Q: The target is the bacterial ribonuclease VapC: MILLDSSAWIEYFTKGPLSKEITHTIKSEEDILVPTIVIFEVYRKIKQLVSAEEGLIATAFLSSFDSIELTREIALSAADLSSEHHLGMADSFILATAQHHNALLITLDHDFIKIPGVKVLKRK

The starting minibinder is: QRELLSRDEARAIARSAGGASKPLKERALRRAQSGDEAQAEEFRRILAAALLEVLSERFPEIPLRPTRRLYAELRRTGEQLARLRAAQ

The predicted pose of the binder on its target:
């Protein structure tokens, strides 16, 4: 079970240097979790970079995976993680969601490098 | 012969990356929002099927699972795409 954050999804959609590794990871896993906040970040980023239409197409593709909604329990955990790890709100919700579901968090964000349960991919 | 958009026209709208002309997208919105709910519902189904084909072509390495839930989300996305073009 894995959870890709928006940085990993954007790398996949833009066919960046790590896109083949990310594609392999997606194909090898049965359960891929997509939190609603990741849908928000992907839509916003692609709308900014390309168009609203491309944002809708990309997030429609994300709907083929398991959507995870924010709960009160996840929100309280996210607040604690935000303080503990000095994470922004979005990153704290994503980490809390991954921990609540025992999912490996896949990200390109180096700010996660010291956090257990996170696989940080590095660009060449 | 009161045909909704053709499958090719629906695919052009679903792809949206410069594929569908503004007049085609405006017709799609009018059909999706028509007062005849049966026509509008059939049109939304056509858009969802076209969008699934576009996603399968664009992301061929990752097999999509055509569940009832996925189709419901694709219908919403197709409607959003049609509305987006009408607002321009």
């Amino acid at each position: 079970m894995i959870l890709l954050d928006s940085s990993a999804w954007i790398e996949y959609f833009t066919k960046g240097p790590l896109s083949k590794e990310i594609t392999h990871t997606i194909k090898s896993e049965e359960d891929i979790l997509v939190p609603t906040i990741v849908i928000f970040e992907v839509y916003r980023k692609i709308k900014q970079l390309v168009s609203a239409e491309e944002g809708l197409i990309a997030t429609a593709f994300l709907s083929s995976f398991d959507s995870i909604e924010l709960t009160r329990e996840i929100a309280l955990s996210a607040a604690d993680l935000s303080s503990e790890h000095h994470l922004g709100m979005a990153d704290s919700f994503i980490l809390a969601t991954a921990q609540h579901h025992n999912a490996l968090l896949i990200t390109l964000d180096h700010d996660f490098i010291k956090i257990p349960g996170v696989k940080v991919l590095k660009r060449k | 012969q009161r045909e909704l958009l053709s499958r090719d026209e629906a695919r052009a709208i679903a792809r949206s990356a410069g594929g569908a002309s503004k007049p085609l997208k405006e017709r799609a919105l009018r059909r999706a929002q028509s007062g005849d709910e049966a026509q509008a519902e059939e049109f939304r189904r056509i858009l969802a099927a076209a969008l699934l084909e576009v996603l399968s072509e664009r992301f061929p390495e990752i097999p999509l699972r055509p569940t009832r839930r996925l189709y419901a989300e694709l219908r919403r996305t197709g409607e959003q795409l049609a509305r987006l073009r009408a607002a321009q």

Where do they meet?

A: On a mostly helical face of the target, where Tyr12, Phe13, Ile26, Phe61 and Phe65 form a hydrophobic patch and a helix presents Glu53, Glu54, Leu56 and Ala60. The binder covers it with helices 3 and 4 and the loop between them. All structures and outcomes here are computed, with no experimental confirmation.

Q: Claim: Q39E/E61D/L74T binds better than the parent, our best design so far. Agree or disagree?

A: Disagree; it is predicted to bind worse. The binder's loop residue 61 still rests on target Thr23, and position 39 in helix 3 makes no lasting contact either way. In helix 4, threonine loses Leu74's faint touch on target Ala60. No edit can be singled out.

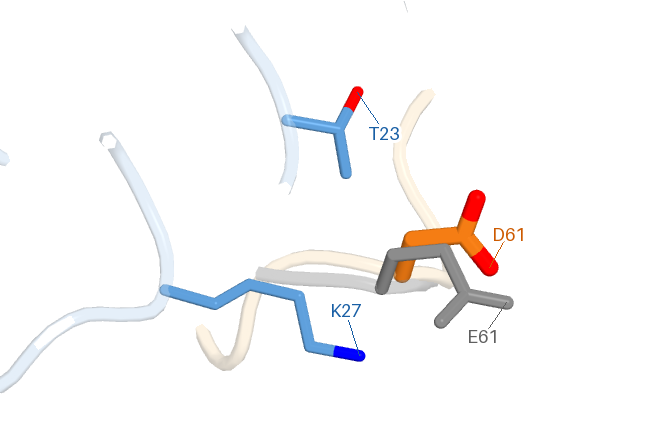
E61D near target Thr23 and Lys27, with the old side chain gray, the new one orange and target residues blue. Each close-up shows one of several predicted models, with close polar atoms joined by dashes; the text counts only contacts that most of the models share.

Q: Does F59L lose or gain affinity?

A: It loses a great deal of predicted affinity. The binder's loop residue Phe59 nestles against target Tyr12, Phe13 and Phe61, and with leucine no reliable pose emerges. This aromatic cluster probably needs a broad, flat ring.

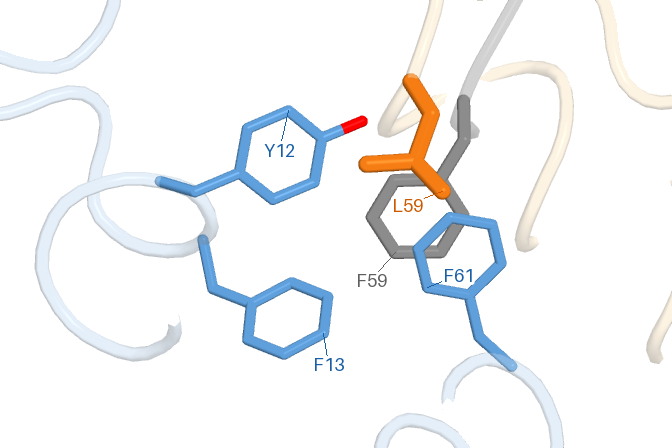
F59L with target Tyr12, Phe13 and Phe61.

Q: Say what F59T does to the interaction.

A: It loosens the predicted interaction, again leaving the pose uncertain. Small, polar threonine also lacks a ring to lay against the target's aromatics. The contacts don't explain why leucine fares worse still.

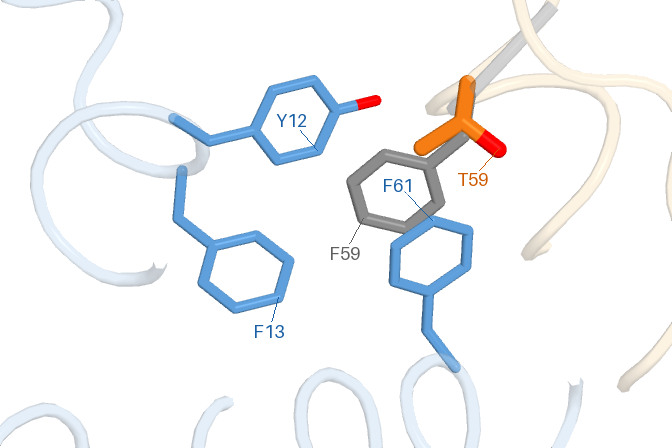
F59T with target Tyr12, Phe13 and Phe61.

Q: What consequence does Q39S have for binding?

A: Essentially none is predicted, so the parent stays. Neither glutamine nor serine at this helix 3 position holds onto the target.

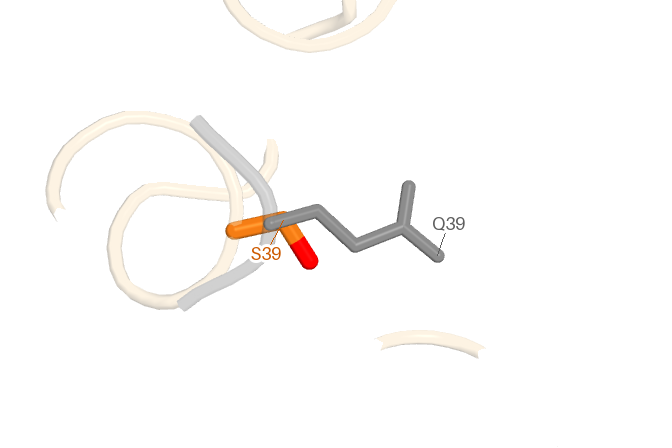
Q39S, with no target residue close enough to draw.

Q: Claim: S16E/L70S/L74D is a better binder. Do you agree?

A: No; it is predicted to bind far worse, with no dependable pose. In the parent's helix 4, Leu70 lies against target Ser63 and Ser64, and Leu74 grazes Ala60. Polar replacements remove that hydrophobic surface. The binder's loop residue Ser16 brushes target Glu54, which might repel a glutamate.

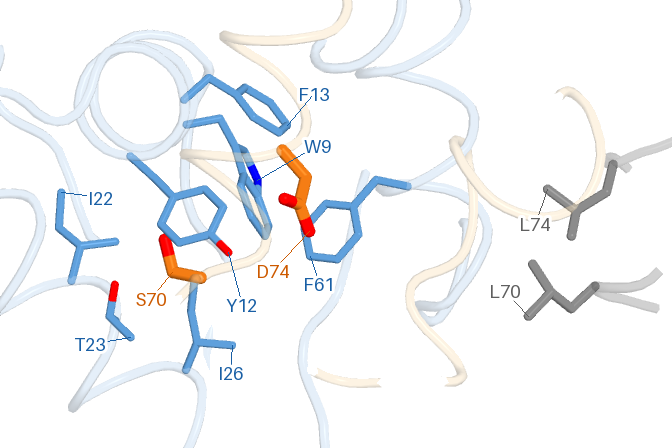
L70S and L74D laid onto the parent's pose, with target Tyr12, Phe13, Ile26 and Phe61 among the residues drawn.

Q: Does R65F/L81N/Q88V gain affinity or lose it?

A: Predicted affinity falls sharply, and the placement becomes uncertain. The parent's Leu81, in helix 4, sits on target Glu53 and Leu56, a contact that polar asparagine may suit poorly. The binder's loop residues might contribute too, though Arg65 only skims target Ser64 and Asp66, and Gln88 only skims Glu53.

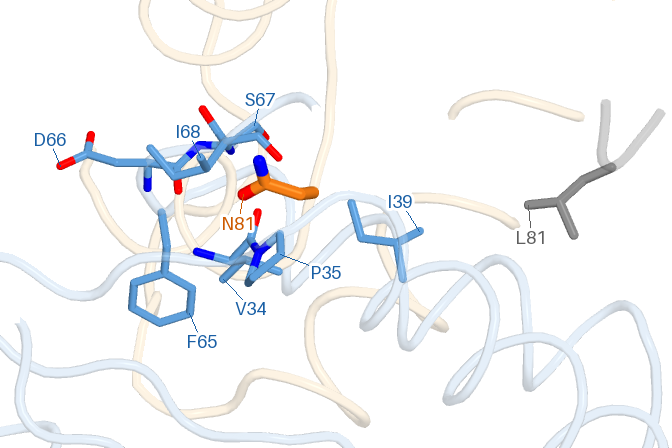
L81N laid onto the parent's pose, with target Phe65, Asp66 and Ser67 among the residues drawn.

Q: What does A17S/L74F/Q88K do to the interaction?

A: It loosens the modelled interaction and leaves no trustworthy pose. The binder's loop residue Ala17 has no stable contact, while Leu74 and Gln88 just reach target Ala60 and Glu53. A ring at 74 might crowd the interface, but such light contacts settle little.

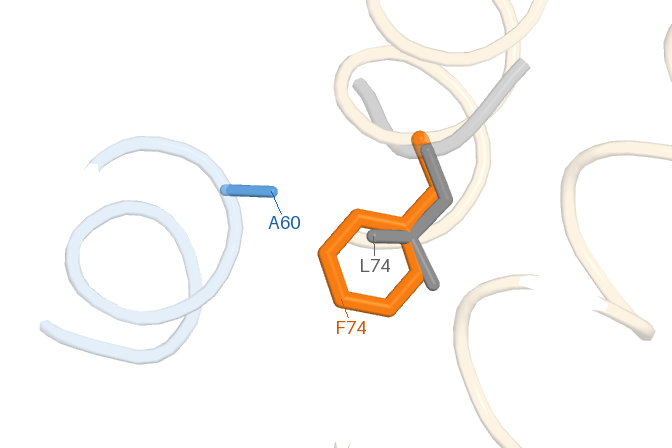
L74F beside target Ala60.

Q: What follows for binding from I62A/E73D/L81V?

A: Binding is expected to weaken, and the pose is unresolved. The binder's loop residue Ile62 fits among target Tyr12, Ile26, Phe61 and Phe65. In helix 4, Glu73 meets target Ser63, and Leu81 meets Glu53 and Leu56. Every replacement is shorter, so lost reach is a plausible cause.

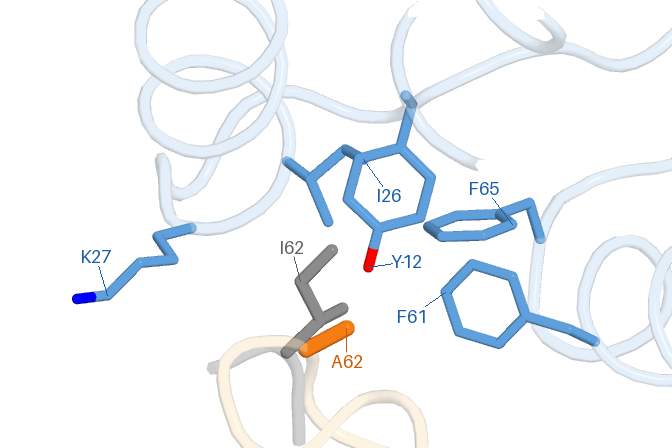
I62A with target Tyr12, Ile26, Lys27, Phe61 and Phe65.

Q: Claim: A82L binds better than the parent. Agree or disagree?

A: Agree; it is predicted to bind better and becomes the new parent. Neither alanine nor leucine at this helix 4 position keeps contact with the target. Leucine may steady the binder's own fold, but that is conjecture.

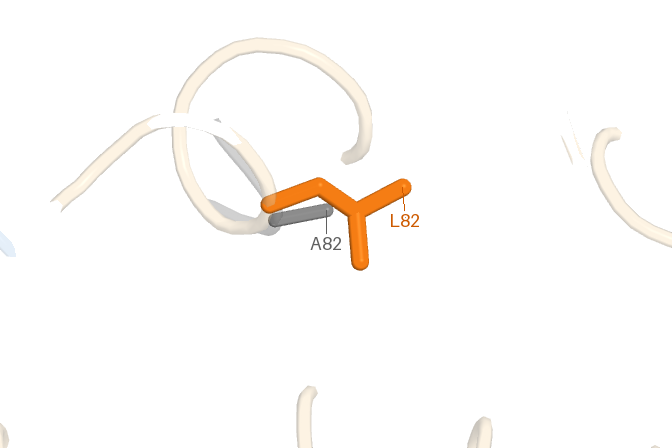
A82L, with no target residue close enough to draw.

Q: Is affinity lost or gained with R58D/E61N/L84Y?

A: Much predicted affinity is lost, along with any clear pose. The parent's Arg58, in helix 3, forms a salt bridge with target Glu54 and leans on Ile57, so aspartate would put like charges together. The other edits could also matter: binder Glu61 hydrogen-bonds to target Tyr12 and touches Thr23, and bulky tyrosine replaces helix 4's Leu84 against target Ala52 and Glu53.

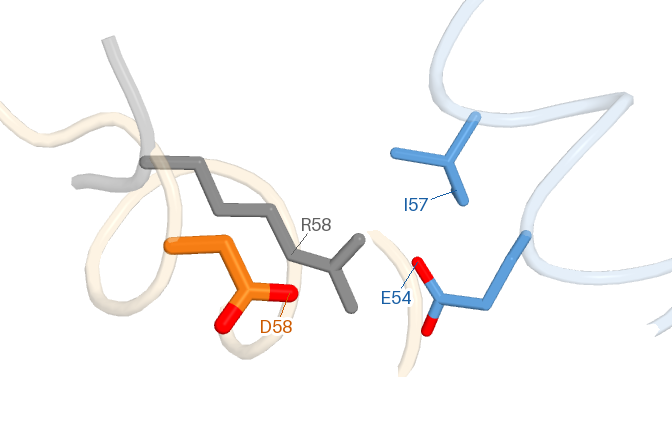
R58D laid onto the parent's pose, with target Glu54 and Ile57.

Q: Say what E61D/L74T/L84A does to the interaction.

A: It loosens it, according to the prediction. Binder Asp61 preserves the contacts with target Tyr12 and Thr23. However, Thr74 no longer reaches target Ala60, and Ala84 keeps Glu53 but loses Ala52. Thinner packing along helix 4 may be responsible, though E61D also appears in both weaker variants carrying L74T.

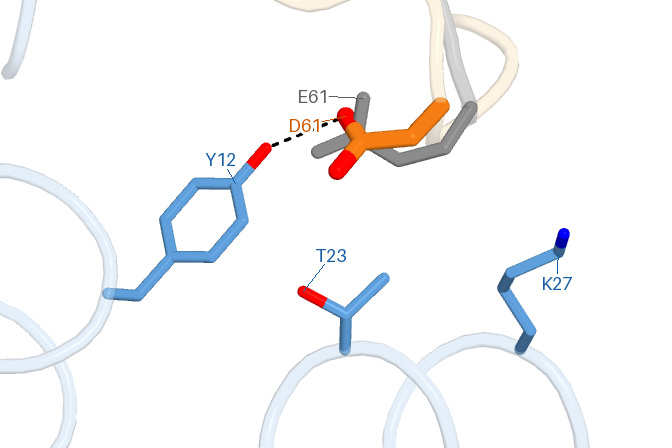
E61D with target Tyr12, Thr23 and Lys27.

Q: What consequence does L70N have?

A: Predicted binding becomes weaker. In helix 4, asparagine keeps leucine's contact with target Ser63 but loses Ser64, and binder Leu74 settling onto target Ala60 does not make up for it. Leucine's larger nonpolar surface seems to fit better, even against serines.

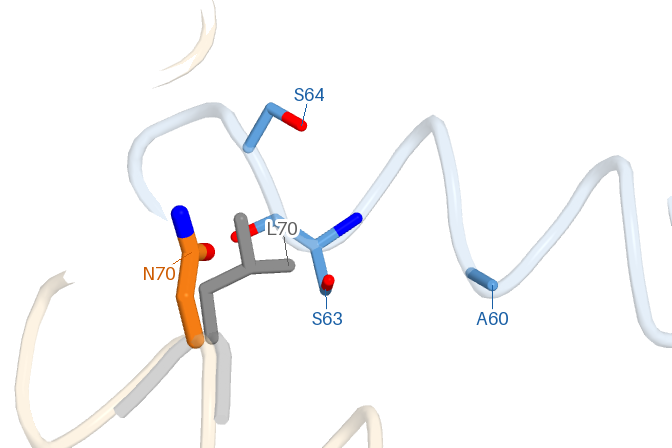
L70N with target Ala60, Ser63 and Ser64.

Q: Claim: R69K is a better binder. Agree or disagree?

A: Disagree; it is predicted to be about equal, and the parent stays. Arg69 in the binder's helix 4 hydrogen-bonds to the backbone of target Ser63 and Phe65, whereas lysine bonds to Ser67. Either long, positive donor apparently finds a partner here.

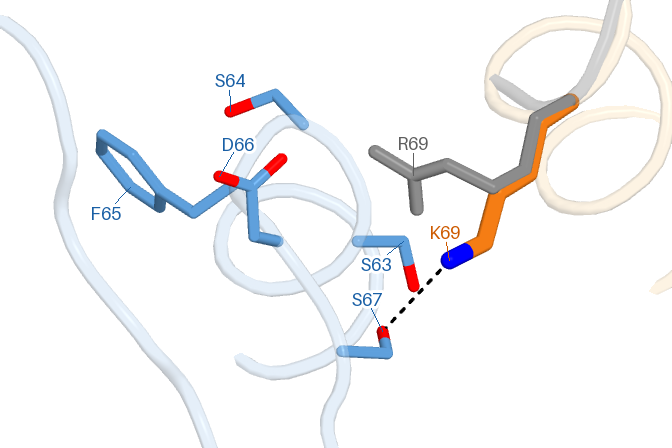
R69K with target residues Ser63 through Ser67.

Q: Does S6T/K25I/E79V lose or gain affinity?

A: It gains predicted affinity and takes over as parent. These positions, in a loop, helix 2 and helix 4 respectively, have no persistent target contact before or after. Elsewhere, binder Ser16 gains a hydrogen bond to target Glu54, and binder Arg69 gains one to Ser67. The effect may be indirect, and no single edit can take the credit.

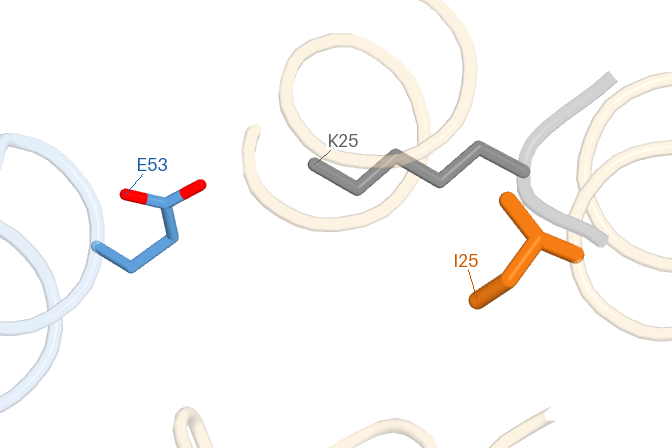
K25I with target Glu53.

Q: What does F59L/I62L/E73L do to the interaction?

A: It greatly loosens the predicted interaction, leaving no credible pose. Binder Phe59 again gives up its ring against the target's aromatics, which could suffice, given F59L alone. That obscures the effects of reshaping Ile62, against target Ile26, Phe61 and Phe65, and of replacing Glu73, against Ser63.

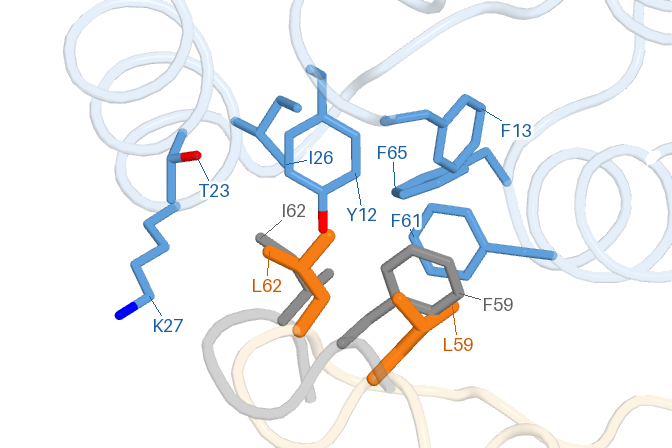
I62L and F59L with target residues including Tyr12, Phe13, Ile26, Phe61 and Phe65.

Q: What consequence does Q88M have for binding?

A: Binding is predicted to become much weaker. The parent's terminal Gln88 now hydrogen-bonds to target Glu53, while methionine has no side-chain donor and makes no lasting contact. The pose shifts: binder Ser16, Arg69 and Leu70 lose their contacts with target Glu54, Ser67 and Ser63, respectively. Binder Leu5 instead meets target Ala60, and binder Asp8 and Glu9 meet Leu56. The glutamine may help fix the orientation.

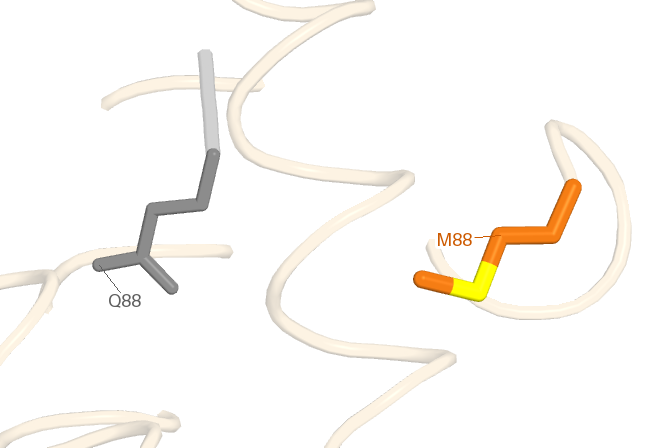
Q88M with the parent laid onto the variant's pose and no target residue close enough to draw.

Q: Claim: R45E binds better than the parent. Agree or disagree?

A: Disagree; the prediction is about level, so the parent stays. Neither charge at this helix 3 position engages the target. Binder Arg65 gains a hydrogen bond to the backbone of target Glu30, without evident benefit.

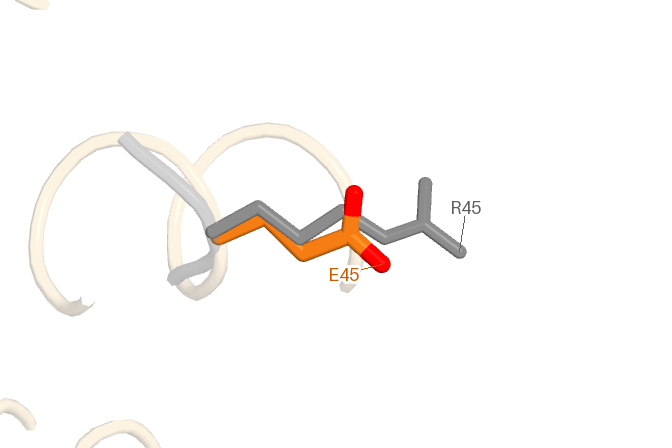
R45E, with no target residue close enough to draw.

Q: Which candidate is best overall?

A: The one carrying A82L and S6T/K25I/E79V. It is predicted to bind far better than the start, with a confidently modelled interface: QRELLTRDEARAIARSAGGASKPLIERALRRAQSGDEAQAEEFRRILAAALLEVLSERFPEIPLRPTRRLYAELRRTGVQLLRLRAAQ

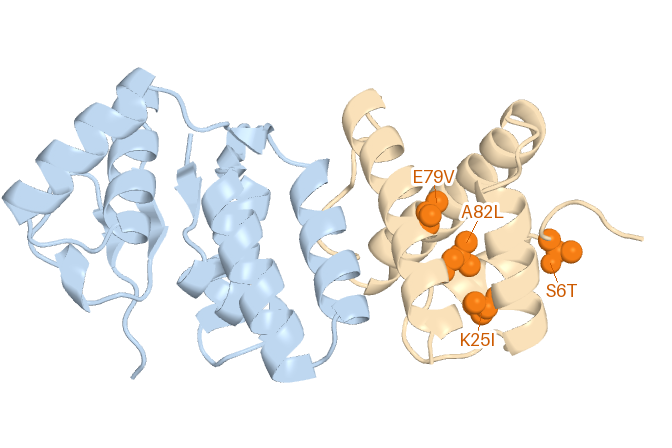
The final complex, with the target pale blue, the binder pale orange and side chains that differ from the start as orange spheres.

Q: What does this target want from a binder?

A: The predictions favor an aromatic ring at binder position 59, against target Tyr12, Phe13 and Phe61, flanked by the binder's hydrophobic Leu55, Ile62 and Leu64. Along helix 4, they favor leucine at 70 and, on evidence from combined edits only, at 74, 81 and 84.

Around that core, they favor hydrogen-bond donors on the binder: Gln88 for target Glu53, Ser16 and Arg58 for Glu54, and arginine or lysine at 69 near Ser67. Of these, only 88 and 69 are tested alone.

They argue against losing the ring at 59 or the donor at 88, making 70 polar, and probably shortening packed side chains or placing acids near target Glu54. With that interface intact, the predicted gains come from edits outside the direct contacts, all toward more hydrophobic side chains.